Q: The target is a helix-turn-helix domain-containing protein from Alphaproteobacteria: MTRSQAHAKLPGAFPKPTAQVEPFVEALGFEDALRFLDAFGGTEVYIPENPKGRGEVEKLLGREKAKMLAGQMHRIPARIPTAKAWRARAHRSKGLPVVEIARILGVTDFSVRRYLRWVTPPSDPNQPGLF

The starting minibinder is: MEEFSEEEFREILESLEDTREKVKKLLKKGKITPKQLEEYIKFYEEQIKYLKENEKLVKGNPELKKLYKEAVRETKRLKRELERKLRRKRR

Predicted structure:
Amino acid sequence: MTRSQAHAKLPGAFPKPTAQVEPFVEALGFEDALRFLDAFGGTEVYIPENPKGRGEVEKLLGREKAKMLAGQMHRIPARIPTAKAWRARAHRSKGLPVVEIARILGVTDFSVRRYLRWVTPPSDPNQPGLF
Amino acid sequence: MEEFSEEEFREILESLEDTREKVKKLLKKGKITPKQLEEYIKFYEEQIKYLKENEKLVKGNPELKKLYKEAVRETKRLKRELERKLRRKRR
């Protein structure tokens, strides 16, 4: 089943970062910020200034990105934000079905639909994925 | 109905701001049908109701209360702008 090429205008259509997400997007870019928050949201993870190849962040994102994130430490709380509403929007804009988003976020399908329903205006057939 | 935490509600308010800006840009481009305008107006009517139902969450949190008040004001303003646009297209 193929979608129209208008749907292909969605690549890079990430939702604007919220204030709590901004440091991660600034350090990592949108894709790796989403990967990081999926992996570490709600945890306290160690982010050394000089990664030495053994840290969980470095294993996920590589040394250079781990170092960039360490440069944002003054803006990052000790417990990494879960950012579930932003992550739900981000995954949805990438085309993931609600059931899969719920698995990634560790919430029910109902919760994912609730996050999205609150903030997502009706879709425009001529501009899919705008939101 | 399930209650949001303050953190979740803050995320919702910020996400609403983001999608309001996208709707404003769409409205400025001028290629929006009366049916689409009606759908957006209905959506924002519902969001104003949801916001009011959750006003208690900002009690005792001045920063969140400021975000909440701005969200209500800006959503009502956008709804009025959409209504004006709809009236012009029906003429």

A: All structures and binding effects here come from predictions of the complex, not from measurements.

Q: What does Glu8→Asp + Lys22→Thr do in the binder's first helix?

A: Computed binding goes down sharply. Lys22 sits near the target's like-charged Arg89, but also packs against its Leu130 and Phe131. Threonine removes the charge and loses that packing, while Asp8, like the glutamate, only grazes the target. The starting design remains the parent sequence.

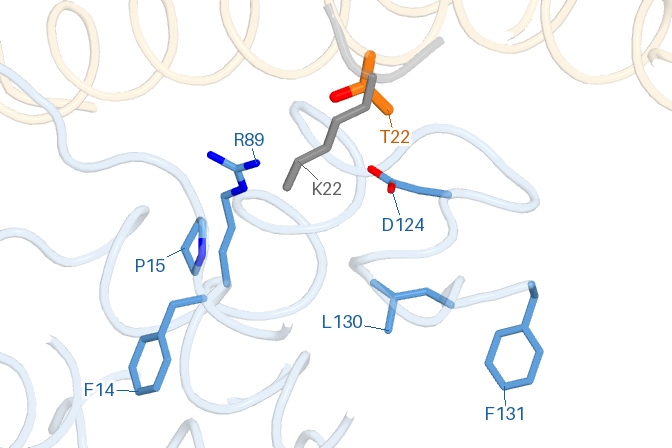
Lys22→Thr near the target's Arg89, Leu130 and Phe131, with the old side chain gray, the new one orange and target residues blue. Only one of the repeated predictions is pictured each time, with dashes for its possible hydrogen bonds; a bond that most other predictions lack is treated as absent in the text.

Q: And Glu8→Asp + Ser15→Ile + Leu16→Gln + Lys22→Thr?

A: This is predicted to be beneficial, and becomes the parent sequence. Ile15 lays a larger nonpolar side chain against the target's Thr18, Ala85 and Val119, and Gln16 trades packing for a hydrogen bond to its Trp118 backbone. Asp8 now forms a salt bridge with the target's Lys84, and Thr22 reaches Leu130 and Phe131. Only positions 15 and 16 differ from the previous variant, so one or both account for the reversal.

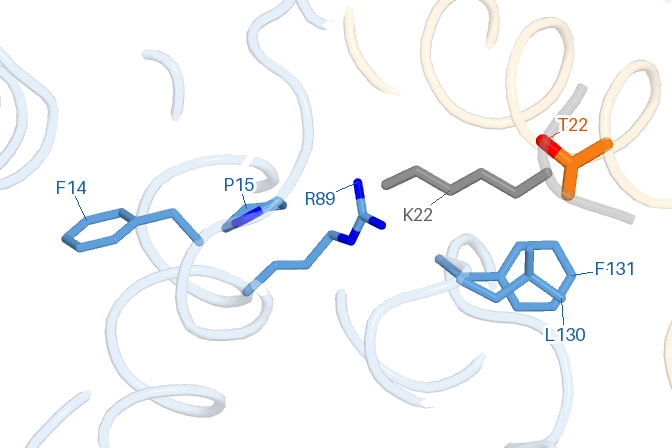
Lys22→Thr with the target's Arg89, Leu130 and Phe131.

Q: How does Phe4→Tyr + Tyr50→Ala fare?

A: Computed binding goes down. Tyr4, in the binder's opening loop, keeps its contacts with the target's Arg114 and Tyr115 and adds a hydrogen bond to Trp118. Ala50, in the second helix, still touches that tryptophan, with far less surface to offer. Binder Asp8 also loses its salt bridge, which may help outweigh the gain.

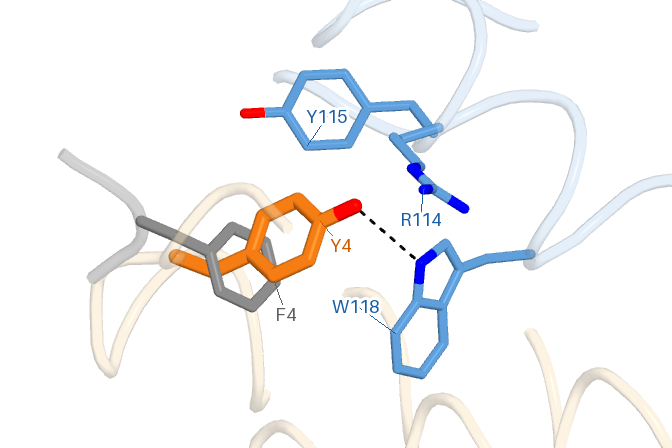
Phe4→Tyr with the target's Arg114, Tyr115 and Trp118.

Q: What about Asp8→Ile + Glu11→Met + Tyr40→Ser + Phe43→Met?

A: It is predicted to destabilize the complex severely, and no reliable pose emerges. In the parent sequence, Glu11 hydrogen-bonds to the backbone of the target's Lys84, Ala85 and Trp86, while Tyr40 and Phe43 cover its Pro121 and Pro122. The variant removes both rings and the carboxylates at 8 and 11, so blame cannot be divided.

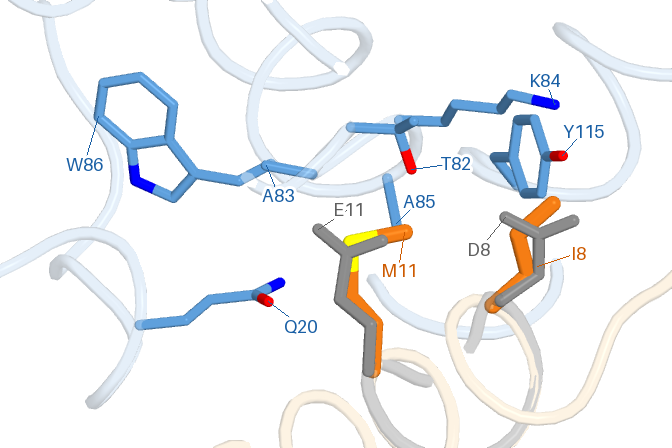
Glu11→Met and Asp8→Ile laid onto the parent sequence's pose, near the target's Lys84, Ala85 and Trp86.

Q: What happens with Glu7→Arg + Glu11→Ile + Leu26→Phe + Tyr50→Asp?

A: Computed binding drops steeply, and the binder cannot be placed with confidence. Binder Glu7 normally pairs with the target's Arg79 and hydrogen-bonds to its Thr82, so arginine could bring repulsion. Isoleucine cannot replace Glu11's hydrogen bonds, and aspartate is probably a poor neighbor for the target's Trp118.

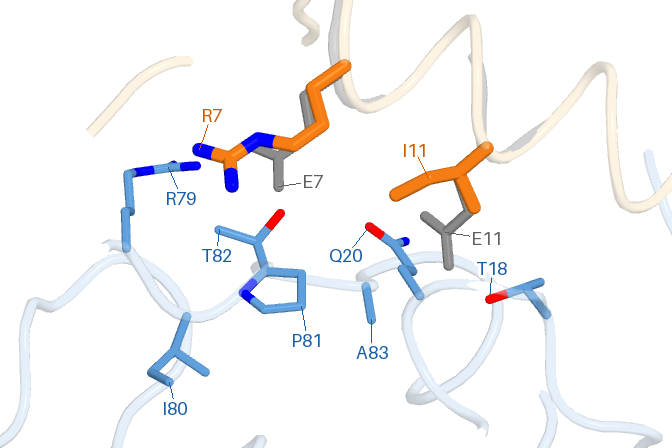
Glu11→Ile and Glu7→Arg laid onto the parent sequence's pose, near the target's Arg79, Thr82 and Ala83.

Q: And Glu7→Leu + Tyr40→Leu + Phe43→Tyr + Tyr44→Ile?

A: The set is predicted to be strongly deleterious. Leu7 and Ile44 make no lasting contact, Leu40 retains only the target's Phe131, and Tyr43 only its Trp118. Neither 40 nor 43 now covers the target's Pro121 and Pro122. Aromatic faces stack well on proline rings, so that loss plausibly matters.

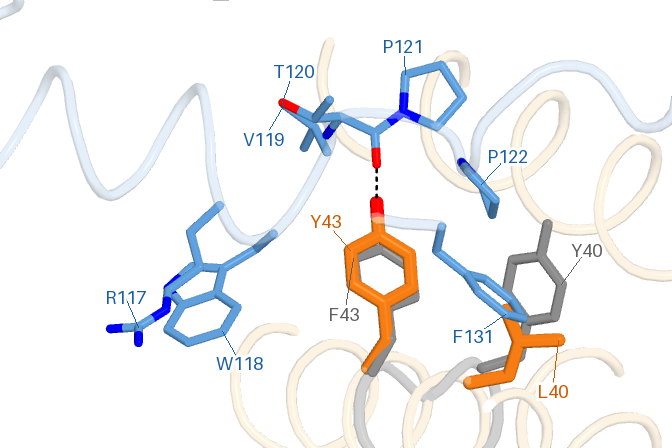
Phe43→Tyr and Tyr40→Leu with the target's Trp118, Pro121, Pro122 and Phe131.

Q: What comes of Asp18→Phe + Lys85→Glu?

A: Computed binding goes up, and this variant is the new parent sequence. Binder position 18 exchanges a salt bridge with the target's Lys16 for packing along Lys16, Pro17 and Thr18, a loop whose carbon-rich surface can suit a ring. Binder position 85, in the third helix, has no persistent target contact either way. Phe18 is thus the likelier cause, though it is not tested alone.

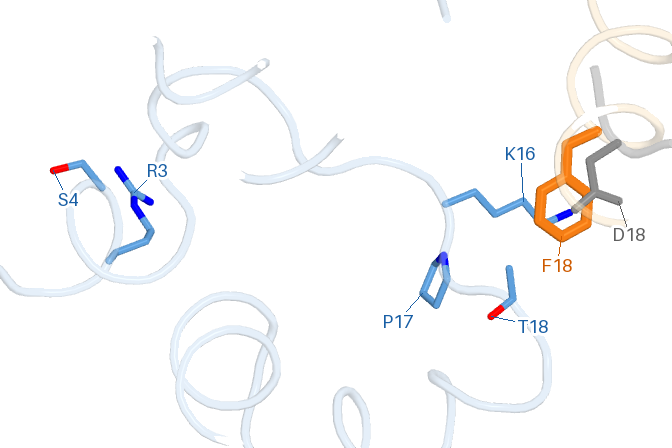
Asp18→Phe with the target's Lys16, Pro17 and Thr18.

Q: How about Glu2→Ala + Phe4→Tyr + Glu7→Pro + Gln16→Leu?

A: Together they are predicted to destabilize the complex greatly. The pose shifts: Pro7 loses the hydrogen bonds to the target's Thr82, and Leu16 rests on its Val119 instead of bonding to the Trp118 backbone. Those polar links may help position the first helix. Tyr4 keeps the target's Tyr115, and Glu2 has little contact to lose.

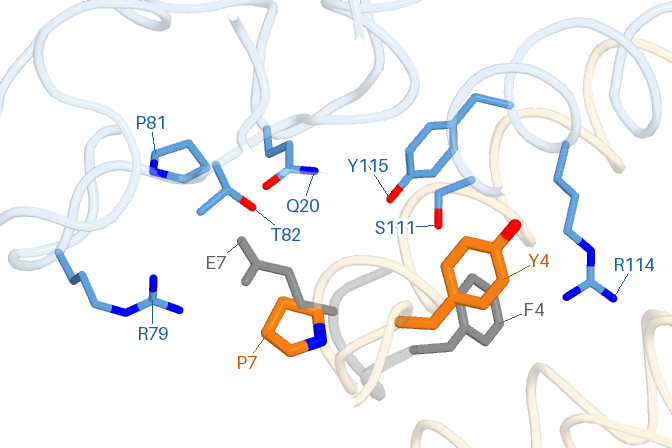
Phe4→Tyr and Glu7→Pro with the target's Thr82, Arg114 and Tyr115.

Q: What does Glu2→Phe + Glu11→Trp + Ile12→Phe + Tyr50→Val give?

A: A large fall in computed binding, without a trustworthy pose. Tryptophan removes Glu11's carboxylate, and phenylalanine may crowd the spot where Ile12 meets the target's Tyr115 and Val119. Valine also takes away the binder's ring beside the target's Trp118.

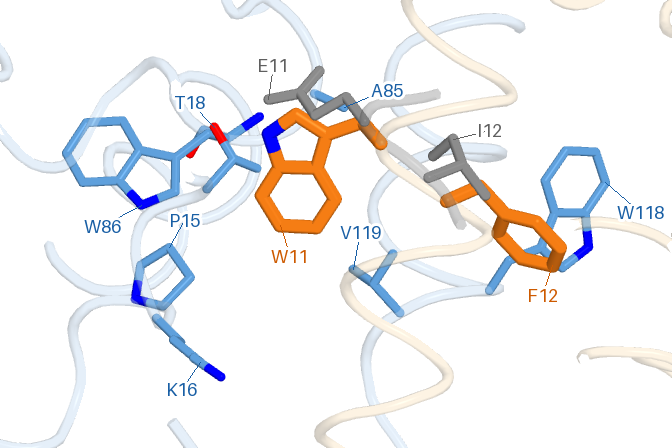
Glu11→Trp and Ile12→Phe with the target's Ala85, Trp86, Trp118 and Val119.

Q: And Glu11→Leu + Thr19→Met + Glu39→Tyr + Gln47→Val?

A: The prediction is strongly deleterious, and the pose is uncertain. Leucine and valine side chains cannot make the hydrogen bonds that Glu11 and Gln47 form with the target's backbone. The other replacements add bulk by the target's Pro121 and Pro122, with unknown effect.

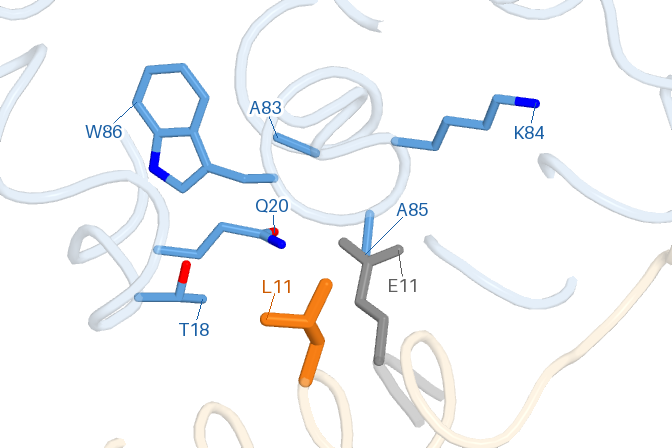
Glu11→Leu with the target's Ala83, Lys84, Ala85 and Trp86.

Q: What is the effect of Phe43→Trp + Gln47→Leu?

A: Computed binding goes far down. Trp43 keeps the target's prolines and adds a hydrogen bond to its Arg117 backbone, while Leu47 swaps the bond to the Trp118 backbone for packing. In the first helix, binder Asp8, Ile12 and Ile15 all lose contacts. The larger ring might unseat that helix, but the local contacts hardly explain so large a drop.

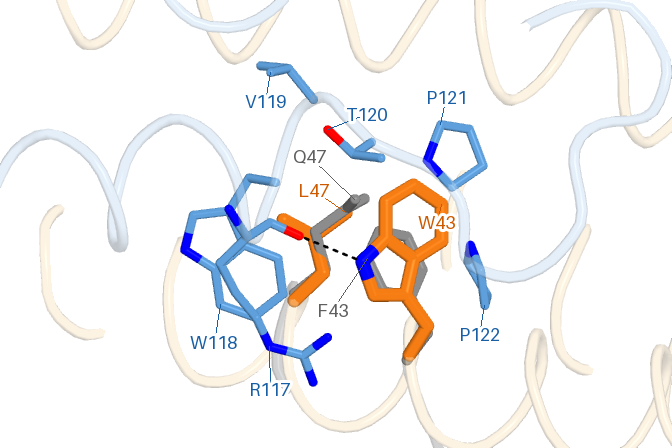
Phe43→Trp and Gln47→Leu with the target's Arg117, Trp118, Pro121 and Pro122.

Q: What about Glu2→Arg + Glu11→Met + Phe43→Met + Gln47→Asn?

A: This is predicted to destabilize the complex badly, leaving no dependable pose. Methionines again displace Glu11's carboxylate and the Phe43 ring, and asparagine may be too short to reach the target's Trp118 backbone as Gln47 does.

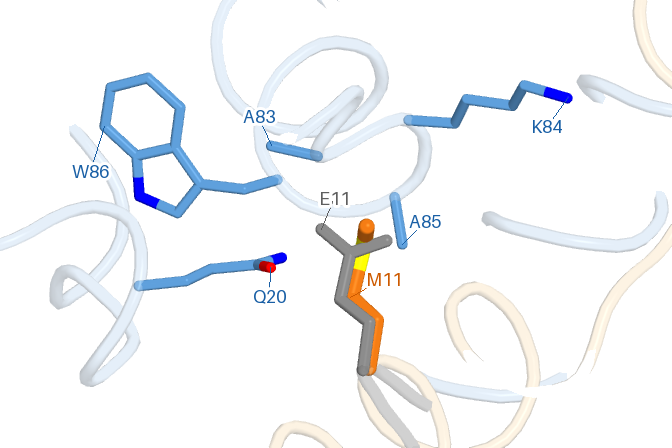
Glu11→Met laid onto the parent sequence's pose, near the target's Lys84, Ala85 and Trp86.

Q: How does Thr19→Leu + Gln47→Met do?

A: The pair is predicted to be deleterious. Leu19 keeps the target's Pro121 and gains Val119, but lets go of Phe131. Met47 lies against the target's Trp118 without glutamine's hydrogen bond, and binder Asp8 loses its salt bridge. Added hydrophobic bulk apparently does not compensate.

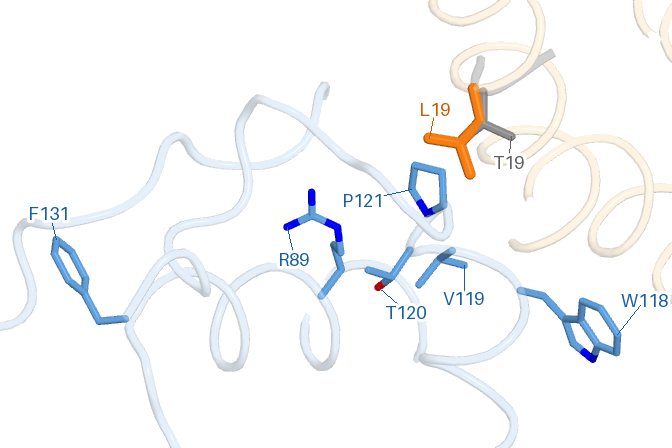
Thr19→Leu with the target's Val119, Pro121 and Phe131.

Q: And Glu11→Gln + Glu14→Asp + Gln16→Leu + Leu26→Glu?

A: Computed binding falls heavily, and no convincing pose is found. Position 11 loses its charge, a shorter Asp14 may miss the target's Ala19 backbone, and Leu16 cannot hydrogen-bond through its side chain. Glu26 puts a charge where leucine meets the target's Leu130. Any of these could contribute.

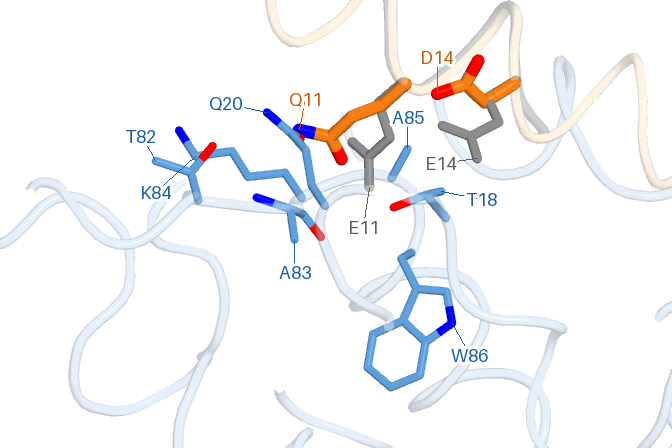
Glu11→Gln and Glu14→Asp with the target's Thr18, Lys84, Ala85 and Trp86.

Q: What happens with Glu14→Leu + Phe43→Leu?

A: The effect is predicted to be very deleterious. Glu14 touches the target's Thr18 and hydrogen-bonds to its Ala19 backbone, whereas Leu14 holds on to neither. Leu43 keeps the target's Pro122 but loses Thr120 and Pro121, and binder Phe18 slips off the target's Pro17. Both helices seem to lose grip.

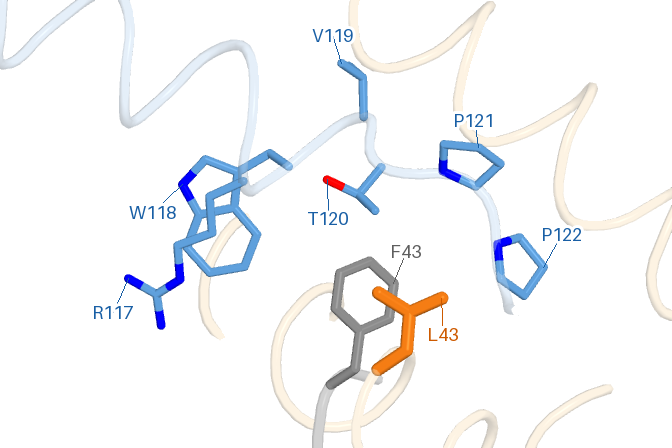
Phe43→Leu with the target's Thr120, Pro121 and Pro122.

Q: What about Phe4→Ile + Glu7→Gln + Gln16→Glu + Phe43→Leu?

A: Computed binding goes down a long way. Ile4 leaves the target's Tyr115, Gln7 gives up Thr82, and Leu43 moves from the prolines to Trp118. Glu16 loses the bond to the target's Trp118 backbone, perhaps because glutamine donates it to a carbonyl, which a carboxylate cannot do.

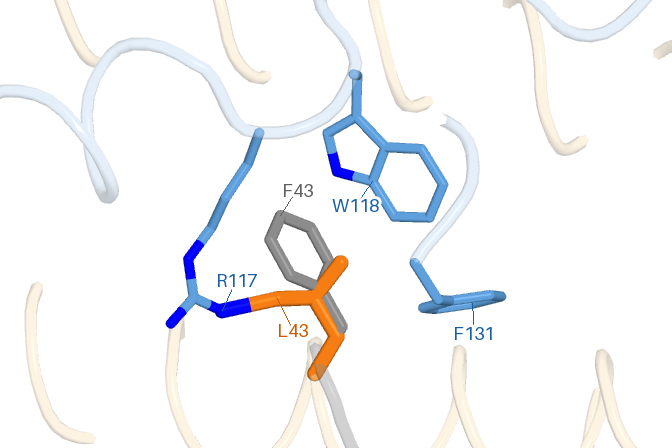
Phe43→Leu with the old binder laid onto the new pose, near the target's Arg117, Trp118 and Phe131.

Q: And Glu11→Gln + Tyr44→Trp?

A: They are predicted to destabilize the complex substantially. Gln11 bonds to the target's Gln20 instead of the backbone from Lys84 to Trp86. That stretch begins a helix, where exposed NH groups favor a negative charge. Tyr44 only skims the target's Pro121, so position 11 is the likelier culprit, although Trp44 may disturb binder Tyr40, which loses Pro122.

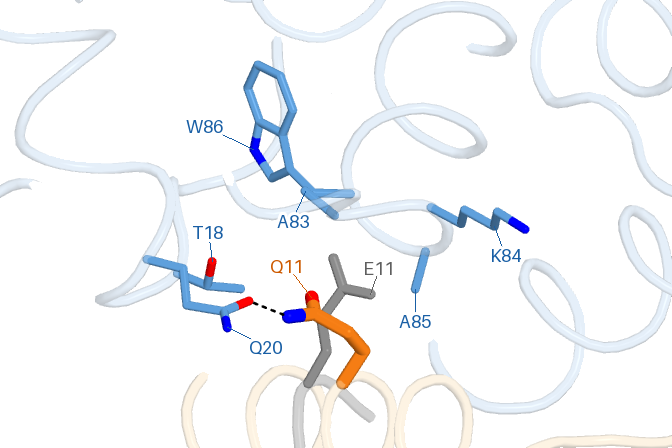
Glu11→Gln with the target's Gln20, Lys84, Ala85 and Trp86.

Q: How does Phe4→Tyr + Gln16→Lys + Phe18→Leu + Tyr40→Glu fare?

A: Computed binding goes down drastically, and the pose is unresolved. Glu40 substitutes a charge for the ring covering the target's Pro121, Pro122 and Phe131. Leu18 offers less surface to the loop around the target's Pro17, and Lys16 adds positive charge to a binder facing several target arginines. Their separate effects are unknown.

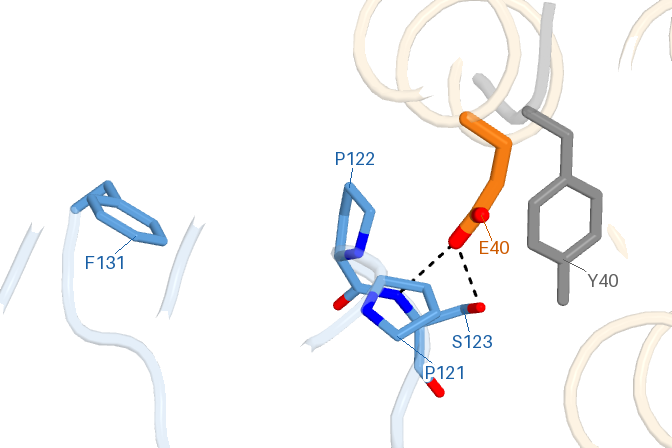
Tyr40→Glu with the target's Pro121, Pro122 and Phe131.

Q: Which design is best overall?

A: The one carrying Glu8→Asp + Ser15→Ile + Leu16→Gln + Asp18→Phe + Lys22→Thr + Lys85→Glu. Its computed binding is far above the starting design's, and its interface is predicted with confidence: MEEFSEEDFREILEIQEFTRETVKKLLKKGKITPKQLEEYIKFYEEQIKYLKENEKLVKGNPELKKLYKEAVRETKRLKRELERELRRKRR

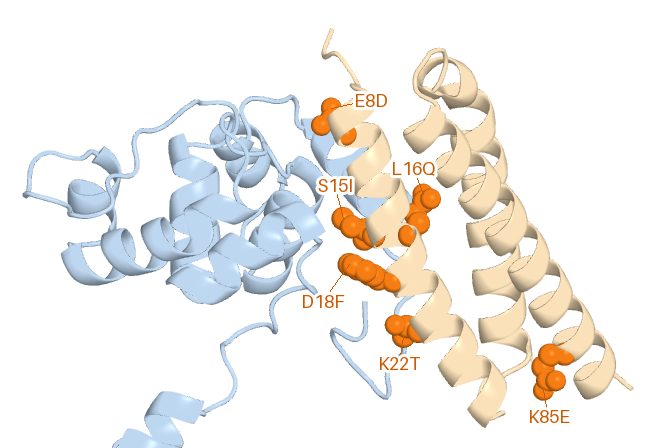
The whole final complex, with the target pale blue, the binder pale orange and side chains that differ from the start as orange spheres.

Q: What does this target want from a binder?

A: The predictions favor precise polar anchors beside nonpolar packing. Binder Glu11 caps the target helix starting at Lys84, flanked by Glu7 on the target's Thr82 and Asp8 on its Lys84. Binder Glu14 bonds to the target's Ala19 backbone, and Gln16 and Gln47 to its Trp118 backbone.

For packing, they favor Ile12 and Ile15 against the target's Val119, Phe18 along its Lys16–Thr18 loop, and Tyr40 and Phe43 over its Pro121 and Pro122. Small threonines at binder positions 19 and 22 meet the target's Phe131, while binder Phe4, Leu26 and Tyr50 cover its Tyr115, Leu130 and Trp118, respectively.

They argue against swapping the polar anchors for hydrophobic side chains, or altering the rings at 40 and 43. Above all, keep Glu11: every variant replacing it, even with glutamine, shows a large loss in computed binding. Since replacements always come in groups, these preferences for individual positions remain inferences.